The starting design was a nanobody (VHH) modelled against the archaeal large ribosomal subunit protein eL31, with CDR3 lying along a target strand and CDR1 and CDR2 facing a neighbouring helix.

Target sequence: MERVYTVPLGRAWNAQGYRRSEKAMTLLKEFTKRHMKPTEIVIDTAVNEAIWARGIYKPPRKIRVKMTRDGEGVVTVTMAEGEG

Starting design: EVQLVESGGGVVQPGGSLRLSCAASGFPFSINTMYWYRQAAGIERELIASISSGGVTLYVDSVKGRFTISRDNSENTMYLQMNSLRAEDTGLYYCTALELISAIGGEPRFKDYWGQGTLVTVSS

A model of the two together, with the target as the first chain:
Amino acid sequence: MERVYTVPLGRAWNAQGYRRSEKAMTLLKEFTKRHMKPTEIVIDTAVNEAIWARGIYKPPRKIRVKMTRDGEGVVTVTMAEGEG
Amino acid sequence: EVQLVESGGGVVQPGGSLRLSCAASGFPFSINTMYWYRQAAGIERELIASISSGGVTLYVDSVKGRFTISRDNSENTMYLQMNSLRAEDTGLYYCTALELISAIGGEPRFKDYWGQGTLVTVSS
Repeated sequence: MERVYTVPLGRAWNAQGYRRSEKAMTLLKEFTKRHMKPTEIVIDTAVNEAIWARGIYKPPRKIRVKMTRDGEGVVTVTMAEGEG
Repeated sequence: EVQLVESGGGVVQPGGSLRLSCAASGFPFSINTMYWYRQAAGIERELIASISSGGVTLYVDSVKGRFTISRDNSENTMYLQMNSLRAEDTGLYYCTALELISAIGGEPRFKDYWGQGTLVTVSS
């Protein structure tokens, strides 16, 4: 099963500055848990780098990802096509 | 085997307090972020609070100022102190964790664990 989402990460900016990118990861993981019901989440390198690219203080306010769920419930989160 | 066991739920009057506990075993508790979720009947589970391995806390607005999340890494236990309880706080409260099981190649993998839940009922 495969779905494309624009995941809102803006609430991460409500955290103290040094915690913002950690909170953005928490929001992405929570979104994935809610929408894809995974047994395991794999965050692709490009997605991980996009969240942490500017350090711990400056995560993106949203991220467009593709979530692919396999037969075992493992959800892989990759960058959506057309990301340039 | 990973186990997350919640306790401390019960029936309480509005304005009352409860303290929930989550006893964790089978994974490296001290290095993982822990979460409290709750679920009212007919509603999706919602994140209400989180606490990082370093003690960094986050709360949703509806509980901020009333609930306090904490952890004791030596006891592998997370807590939720709930004060000024309201009827809208009624629900099943879940302890959850996403255990980092690999970060090879900058591709973090997380296994999702949920406890069974402890029921909190706020009723007058």

All structures and outcomes described here were computed, and none was measured. Residues are numbered sequentially along each chain, without an antibody numbering scheme.

In CDR3, P108, F110 and D112 formed backbone hydrogen bonds with target I43, I41 and T39, respectively. Binder Y35, L47, V56 and L58 rested against the helix at target T26, E30, R19 and K23. Each variant was made from, and compared with, the best design so far, called the baseline.

## Variant 1: S52T/F110E

Binder S52 only grazed target E22, whereas F110 lay against target K29 and I43. With both swapped, the variant scored far below the baseline and could not be placed reliably. A carboxylate may be poorly suited beside I43, although neither swap was tested alone.

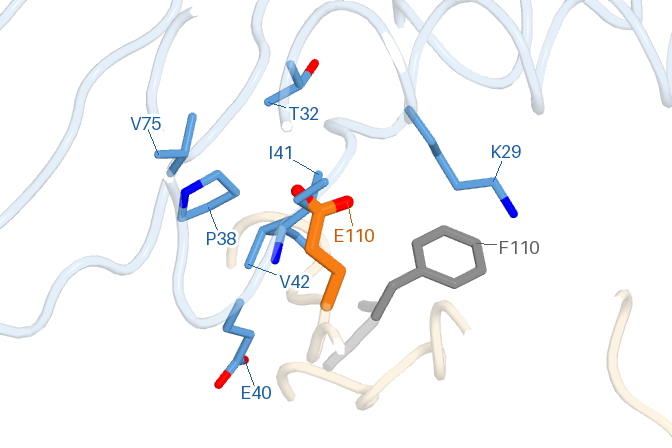
F110E laid onto the baseline pose, with the old side chain gray, the new one orange and target residues, including K29 and I41, blue. Here and below, any dashes link polar atoms that lie close in one sampled model; the text goes by what most predictions agree on, which may be fewer bonds.

## Variant 2: E107P

E107 in CDR3 touched target V42 and the similarly charged D44. Proline weakened the modelled interaction. It touched the same residues, but binder G105 and G106 lost their hydrogen bonds to target T45 and N48, suggesting that its ring constrained the loop unfavourably.

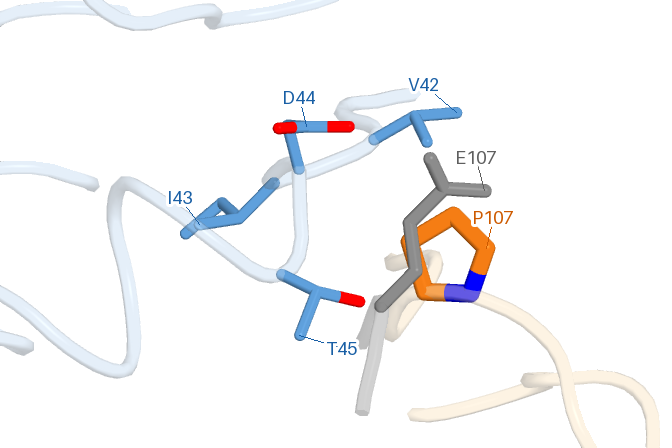
E107P beside target V42, D44 and T45.

## Variant 3: T96Y/F110W

Both swaps enlarged CDR3 residues: T96, hydrogen-bonded to target K33, and F110, next to target K29 and I43. Predicted affinity fell sharply, and no dependable pose emerged. Crowding at either position could be responsible.

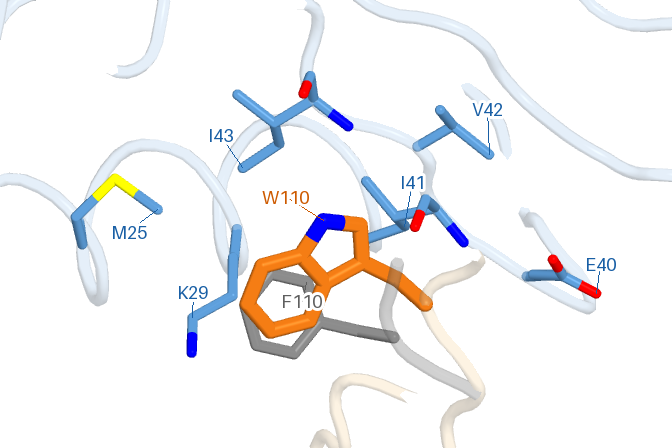
F110W overlaid on the baseline pose, near target K29, I41 and I43.

## Variant 4: K111R

K111 in CDR3 made only glancing contact with target T39 and E40. Arginine left the prediction about level and was not kept. It formed a salt bridge with E40, whose benefit may have been offset by the cost of displacing water from both charges.

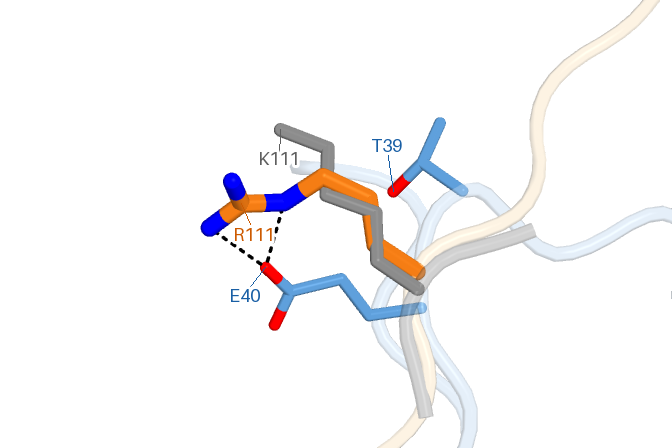
K111R beside target T39 and E40.

## Variant 5: T57Q/R109L

T57 in CDR2 had no consistent target contact, while R109 in CDR3 formed a salt bridge with target E40 and leaned on V42. The variant came out far behind in the prediction, with its placement uncertain. Loss of the bridge is a plausible cause, but T57Q may also have contributed.

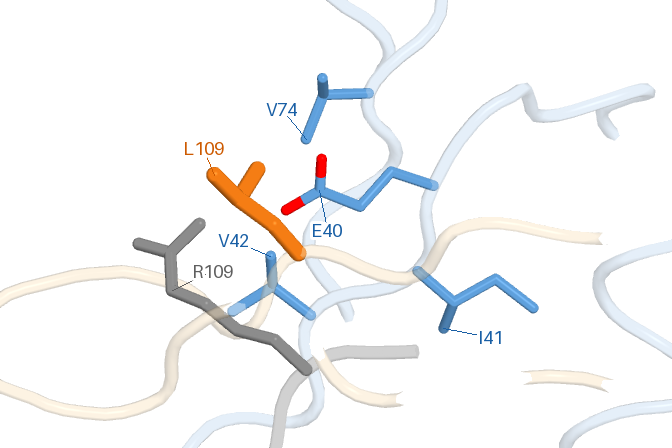
R109L laid onto the baseline pose, near target E40 and V42.

## Variant 6: R109I

Binder R109, the partner of target E40 and V42, was next swapped alone. By the model, this variant was less likely to bind, and it had no reliable pose. Isoleucine can offer nonpolar contact but no salt bridge, so the reach and charge of arginine probably mattered.

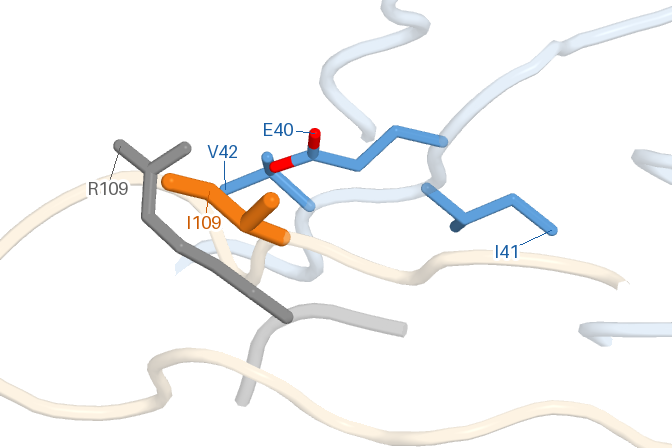
R109I overlaid on the baseline pose, beside target E40, I41 and V42.

## Variant 7: K111N/D112E

In CDR3, K111 brushed target T39 and E40, and D112 held a salt bridge to target K33. The modelled interaction became much weaker, leaving no trustworthy pose. The longer glutamate might have misaligned the bridge, though its effect could not be separated from that of K111N.

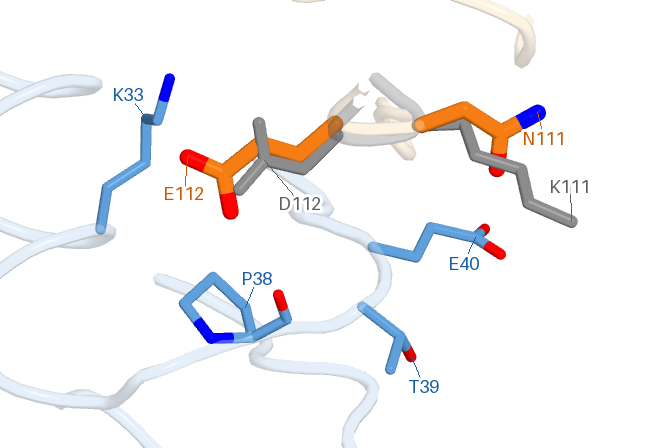
K111N/D112E laid onto the baseline pose, near target K33, T39 and E40.

## Variant 8: P108L

P108 in CDR3 sat against target I43 and N48. With leucine, predicted affinity increased, and the variant became the baseline. L108 kept the backbone bond to I43 and reached target M25, probably covering nonpolar surface that proline could not. Elsewhere, binder E44 gained a salt bridge with target K37.

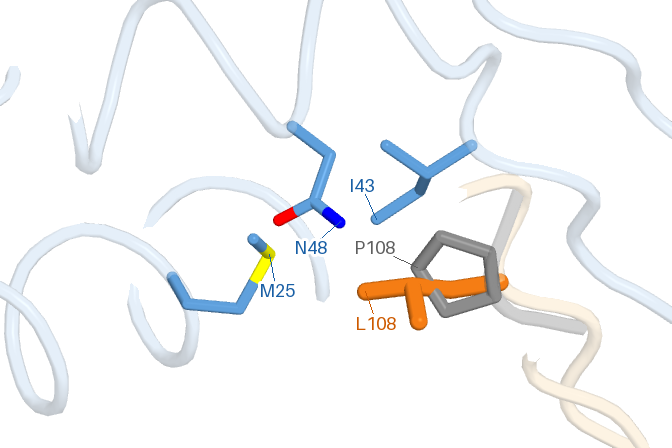
P108L among target M25, I43 and N48.

## Variant 9: F110E/D112Q

Binder F110 now touched target K29, I41 and I43, and binder D112 still paired with target K33. The double swap scored far below the baseline and gave no credible pose. It put a charge beside nonpolar residues and removed one from a salt bridge, either of which could have been costly.

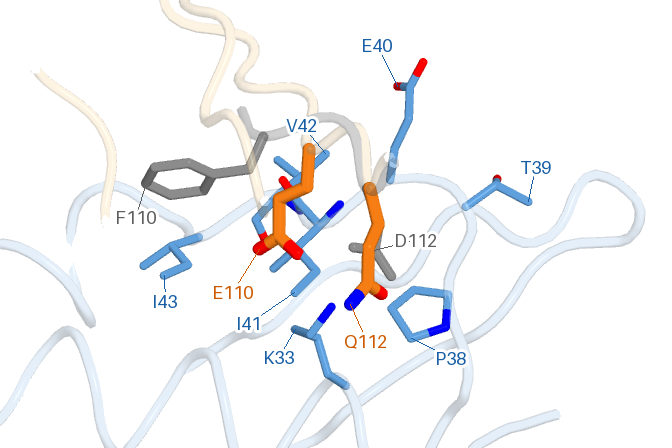
F110E/D112Q overlaid on the baseline pose, near target K33, I41 and I43.

## Variant 10: E107R

Binder E107 rested on target V42, close to the negative charge of target D44. Reversing its charge left predicted affinity essentially unchanged, and the baseline stood. Arginine did form a salt bridge with D44, so charge pairing here appeared to count for little.

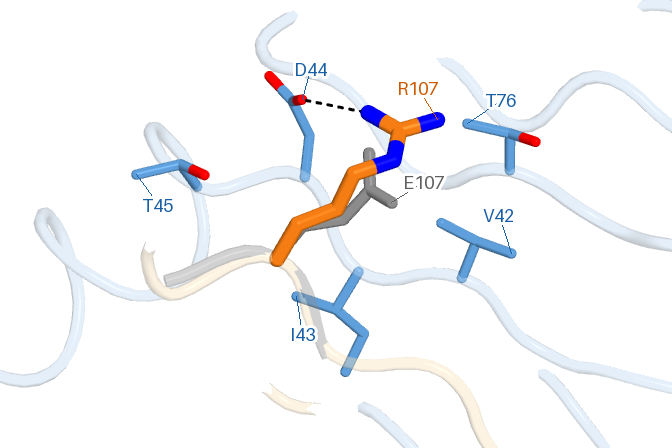
E107R beside target V42, D44 and T45.

## Variant 11: L58I

L58 in CDR2 contacted target R11, K23 and L27. The isoleucine variant came out ahead in the prediction and was carried forward. I58 left R11 but added target T26 and E30, suggesting that branching nearer the backbone fitted this helix face better.

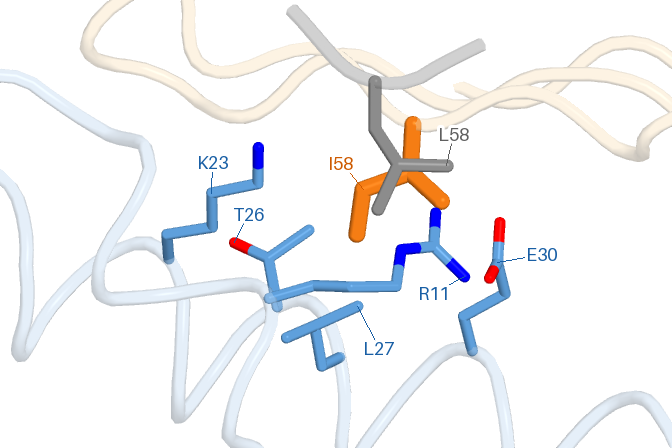
L58I with target R11, K23, T26, L27 and E30.

## Variant 12: G106I

G106 in CDR3 bonded through its backbone to target N48. Isoleucine made binding much less likely, by the model. Although it added contact with target T45 and E49, binder G105 lost its hydrogen bond to T45 and binder V56 lost contact with target E22. The loop may need the small size or flexibility of glycine.

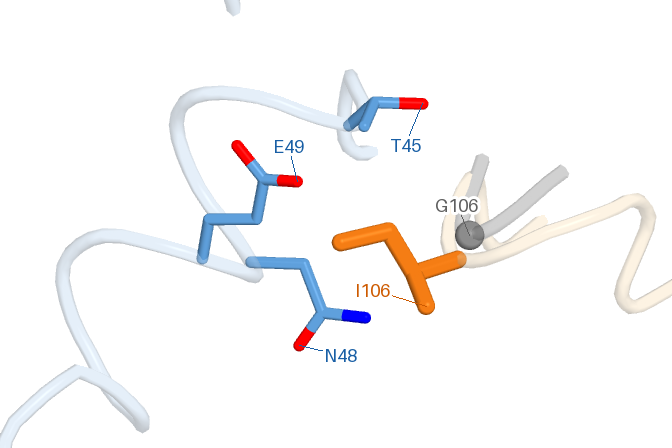
G106I beside target T45, N48 and E49.

## Variant 13: K111Y

In this baseline, binder K111 lay against target E40. Predicted affinity decreased steeply with tyrosine, and the complex could not be modelled with confidence. Since arginine had been tolerated, a flexible, positive side chain probably suits this acidic neighbour better than a ring.

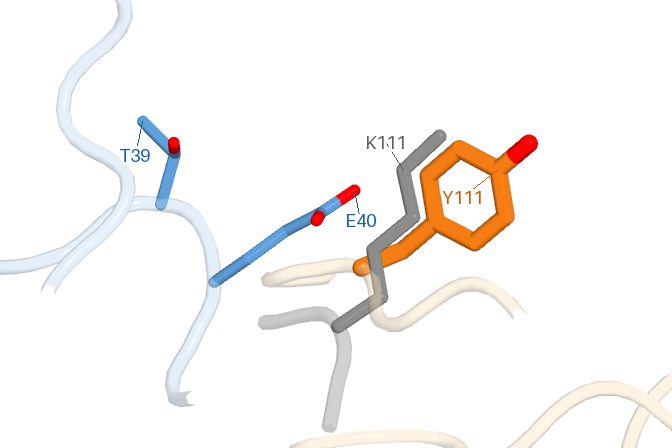
K111Y laid onto the baseline pose, beside target T39 and E40.

## Variant 14: V56I/F110Y

V56 in CDR2 touched target R19, E22 and K23, while F110 in CDR3 touched target K29, I41 and I43. The modelled interaction grew stronger, and both swaps entered the baseline. Each new residue kept the same partners, so the contacts neither explained the gain nor assigned it to one swap.

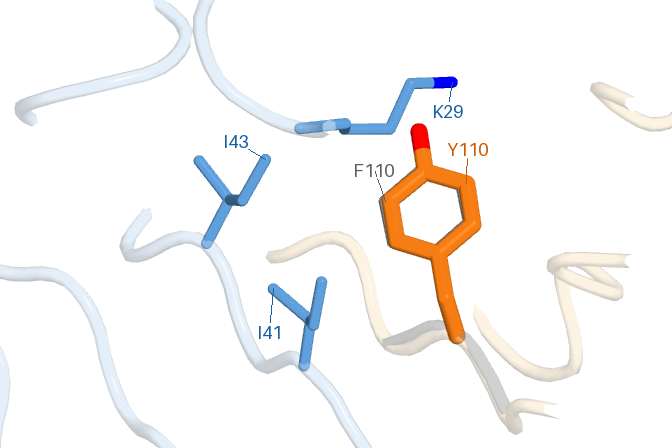
F110Y among target K29, I41 and I43.

## Variant 15: T33D/E107R

T33 in CDR1 hydrogen-bonded to target K29, and binder E107 remained near target D44. This pair scored above the baseline and replaced it. Binder D33 and R107 formed salt bridges with K29 and D44, respectively, and binder Y110 gained a hydrogen bond to K29. Because E107R alone had been neutral on an earlier baseline, the gain probably came from T33D or from the combination.

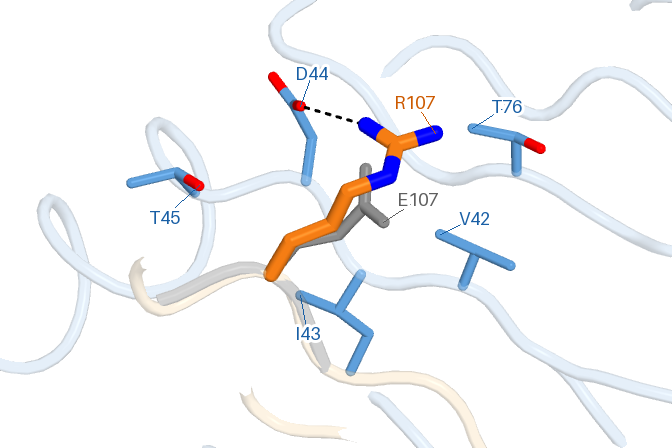
E107R with target V42, D44 and T45.

## Variant 16: G54D/L98Q

The backbone of G54 in CDR2 bonded to target R19, and L98 in CDR3 nestled among target K29, K33 and I41. The variant fell far behind in the prediction. The pose shifted: binder D54 made no lasting contact, Q98 retained only K29, and binder D33 lost its salt bridge. Either a stiffer CDR2 or a polar group in place of leucine could have unseated the nanobody.

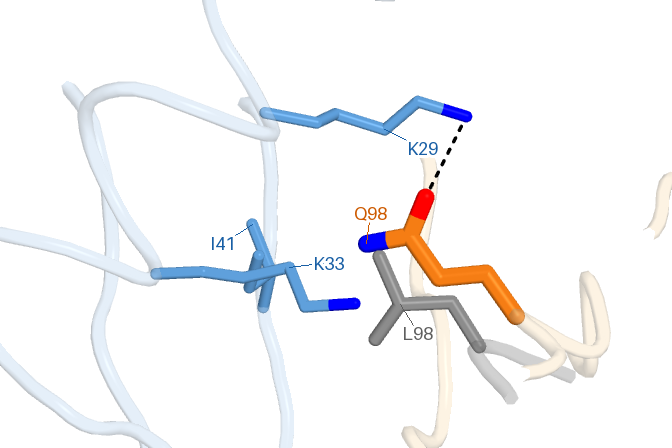
L98Q near target K29, K33 and I41.

## Variant 17: D33E

This swap lengthened binder D33, the salt-bridge partner of target K29. Predicted affinity decreased. Glutamate kept the bridge and added a hydrogen bond to target T26, while binder L47 lost contact with target K33. These changes did not clearly explain the result, though a longer side chain may cost more to hold in place.

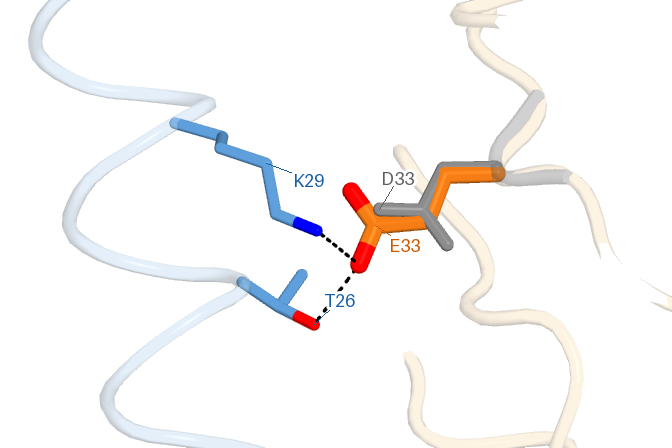
D33E beside target T26 and K29.

## Variant 18: Y110I

Binder Y110 hydrogen-bonded to target K29 and lay against K29, I41 and I43. The modelled interaction was weaker with isoleucine. It touched the same residues but lacked the hydrogen bond to K29, and binder R109 slipped off target V42. The flat ring, its hydroxyl or both were probably useful.

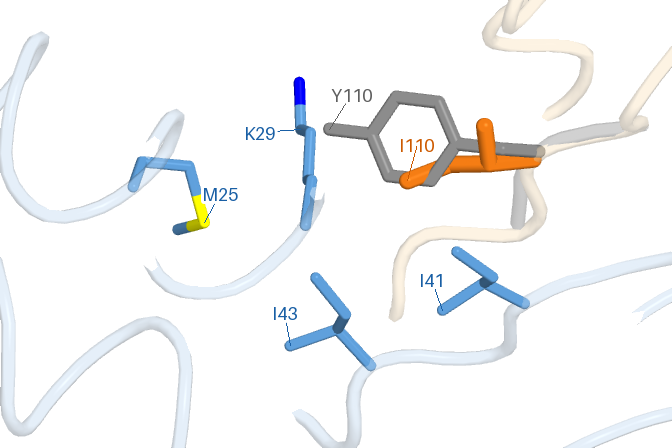
Y110I among target M25, K29, I41 and I43.

## Variant 19: I56V/R107Q

Binder I56 touched target R19, E22 and K23, and binder R107 paired with target D44. The variant scored about level with the baseline and was not adopted. Valine kept the helix contacts, while glutamine lost the salt bridge but retained target V42 and T45. Unless the swaps offset each other, neither the extra carbon nor the bridge mattered much.

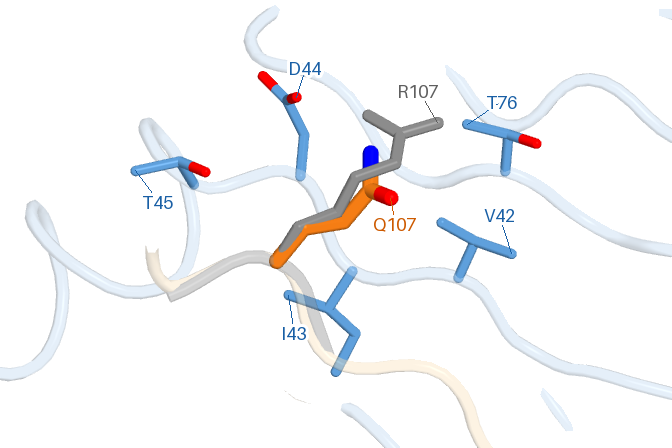
R107Q beside target V42, D44 and T45.

## The final design and the target's preferences

The best design was variant 15, which carried T33D/V56I/L58I/E107R/P108L/F110Y and came out far ahead of the starting design in the prediction, with a confidently modelled interface.

Final design: EVQLVESGGGVVQPGGSLRLSCAASGFPFSINDMYWYRQAAGIERELIASISSGGITIYVDSVKGRFTISRDNSENTMYLQMNSLRAEDTGLYYCTALELISAIGGRLRYKDYWGQGTLVTVSS

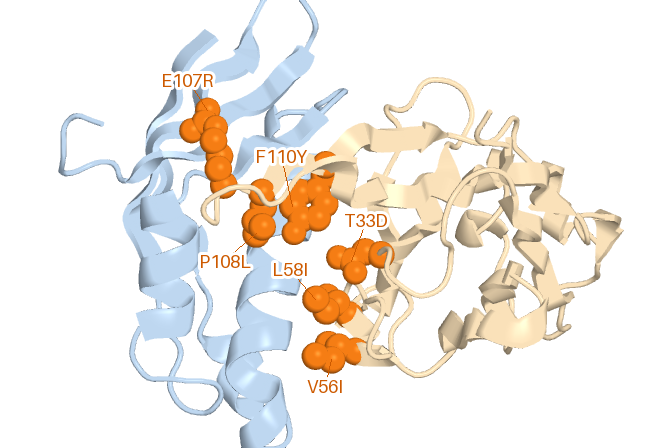
The final complex, with the target pale blue, the binder pale orange and side chains that differ from the start as orange spheres.

The predictions favoured a CDR3 that paired its backbone with target T39, I41 and I43. Along it, they preferred leucine to proline at binder position 108 and tyrosine to isoleucine at 110. R109 and D112 supplied charges complementary to target E40 and K33, L98 added nonpolar packing, and position 111 accepted lysine or arginine. Against the helix, they favoured a short acidic side chain at binder position 33, facing target K29, and isoleucine at 58. Binder position 56 appeared to accept valine or isoleucine, and 107 glutamate, arginine or glutamine.

Single swaps argued against bulk at binder position 106, proline at 107, a branched nonpolar residue at 109 and an aromatic ring at 111. Glutamate or tryptophan at 110 and replacements of G54, T96, L98 or D112 also warrant caution, although they were tested only in pairs. Added contacts did not reliably raise predicted affinity, and the predictions favoured swaps that improved the local fit while preserving the backbone hydrogen bonds of CDR3.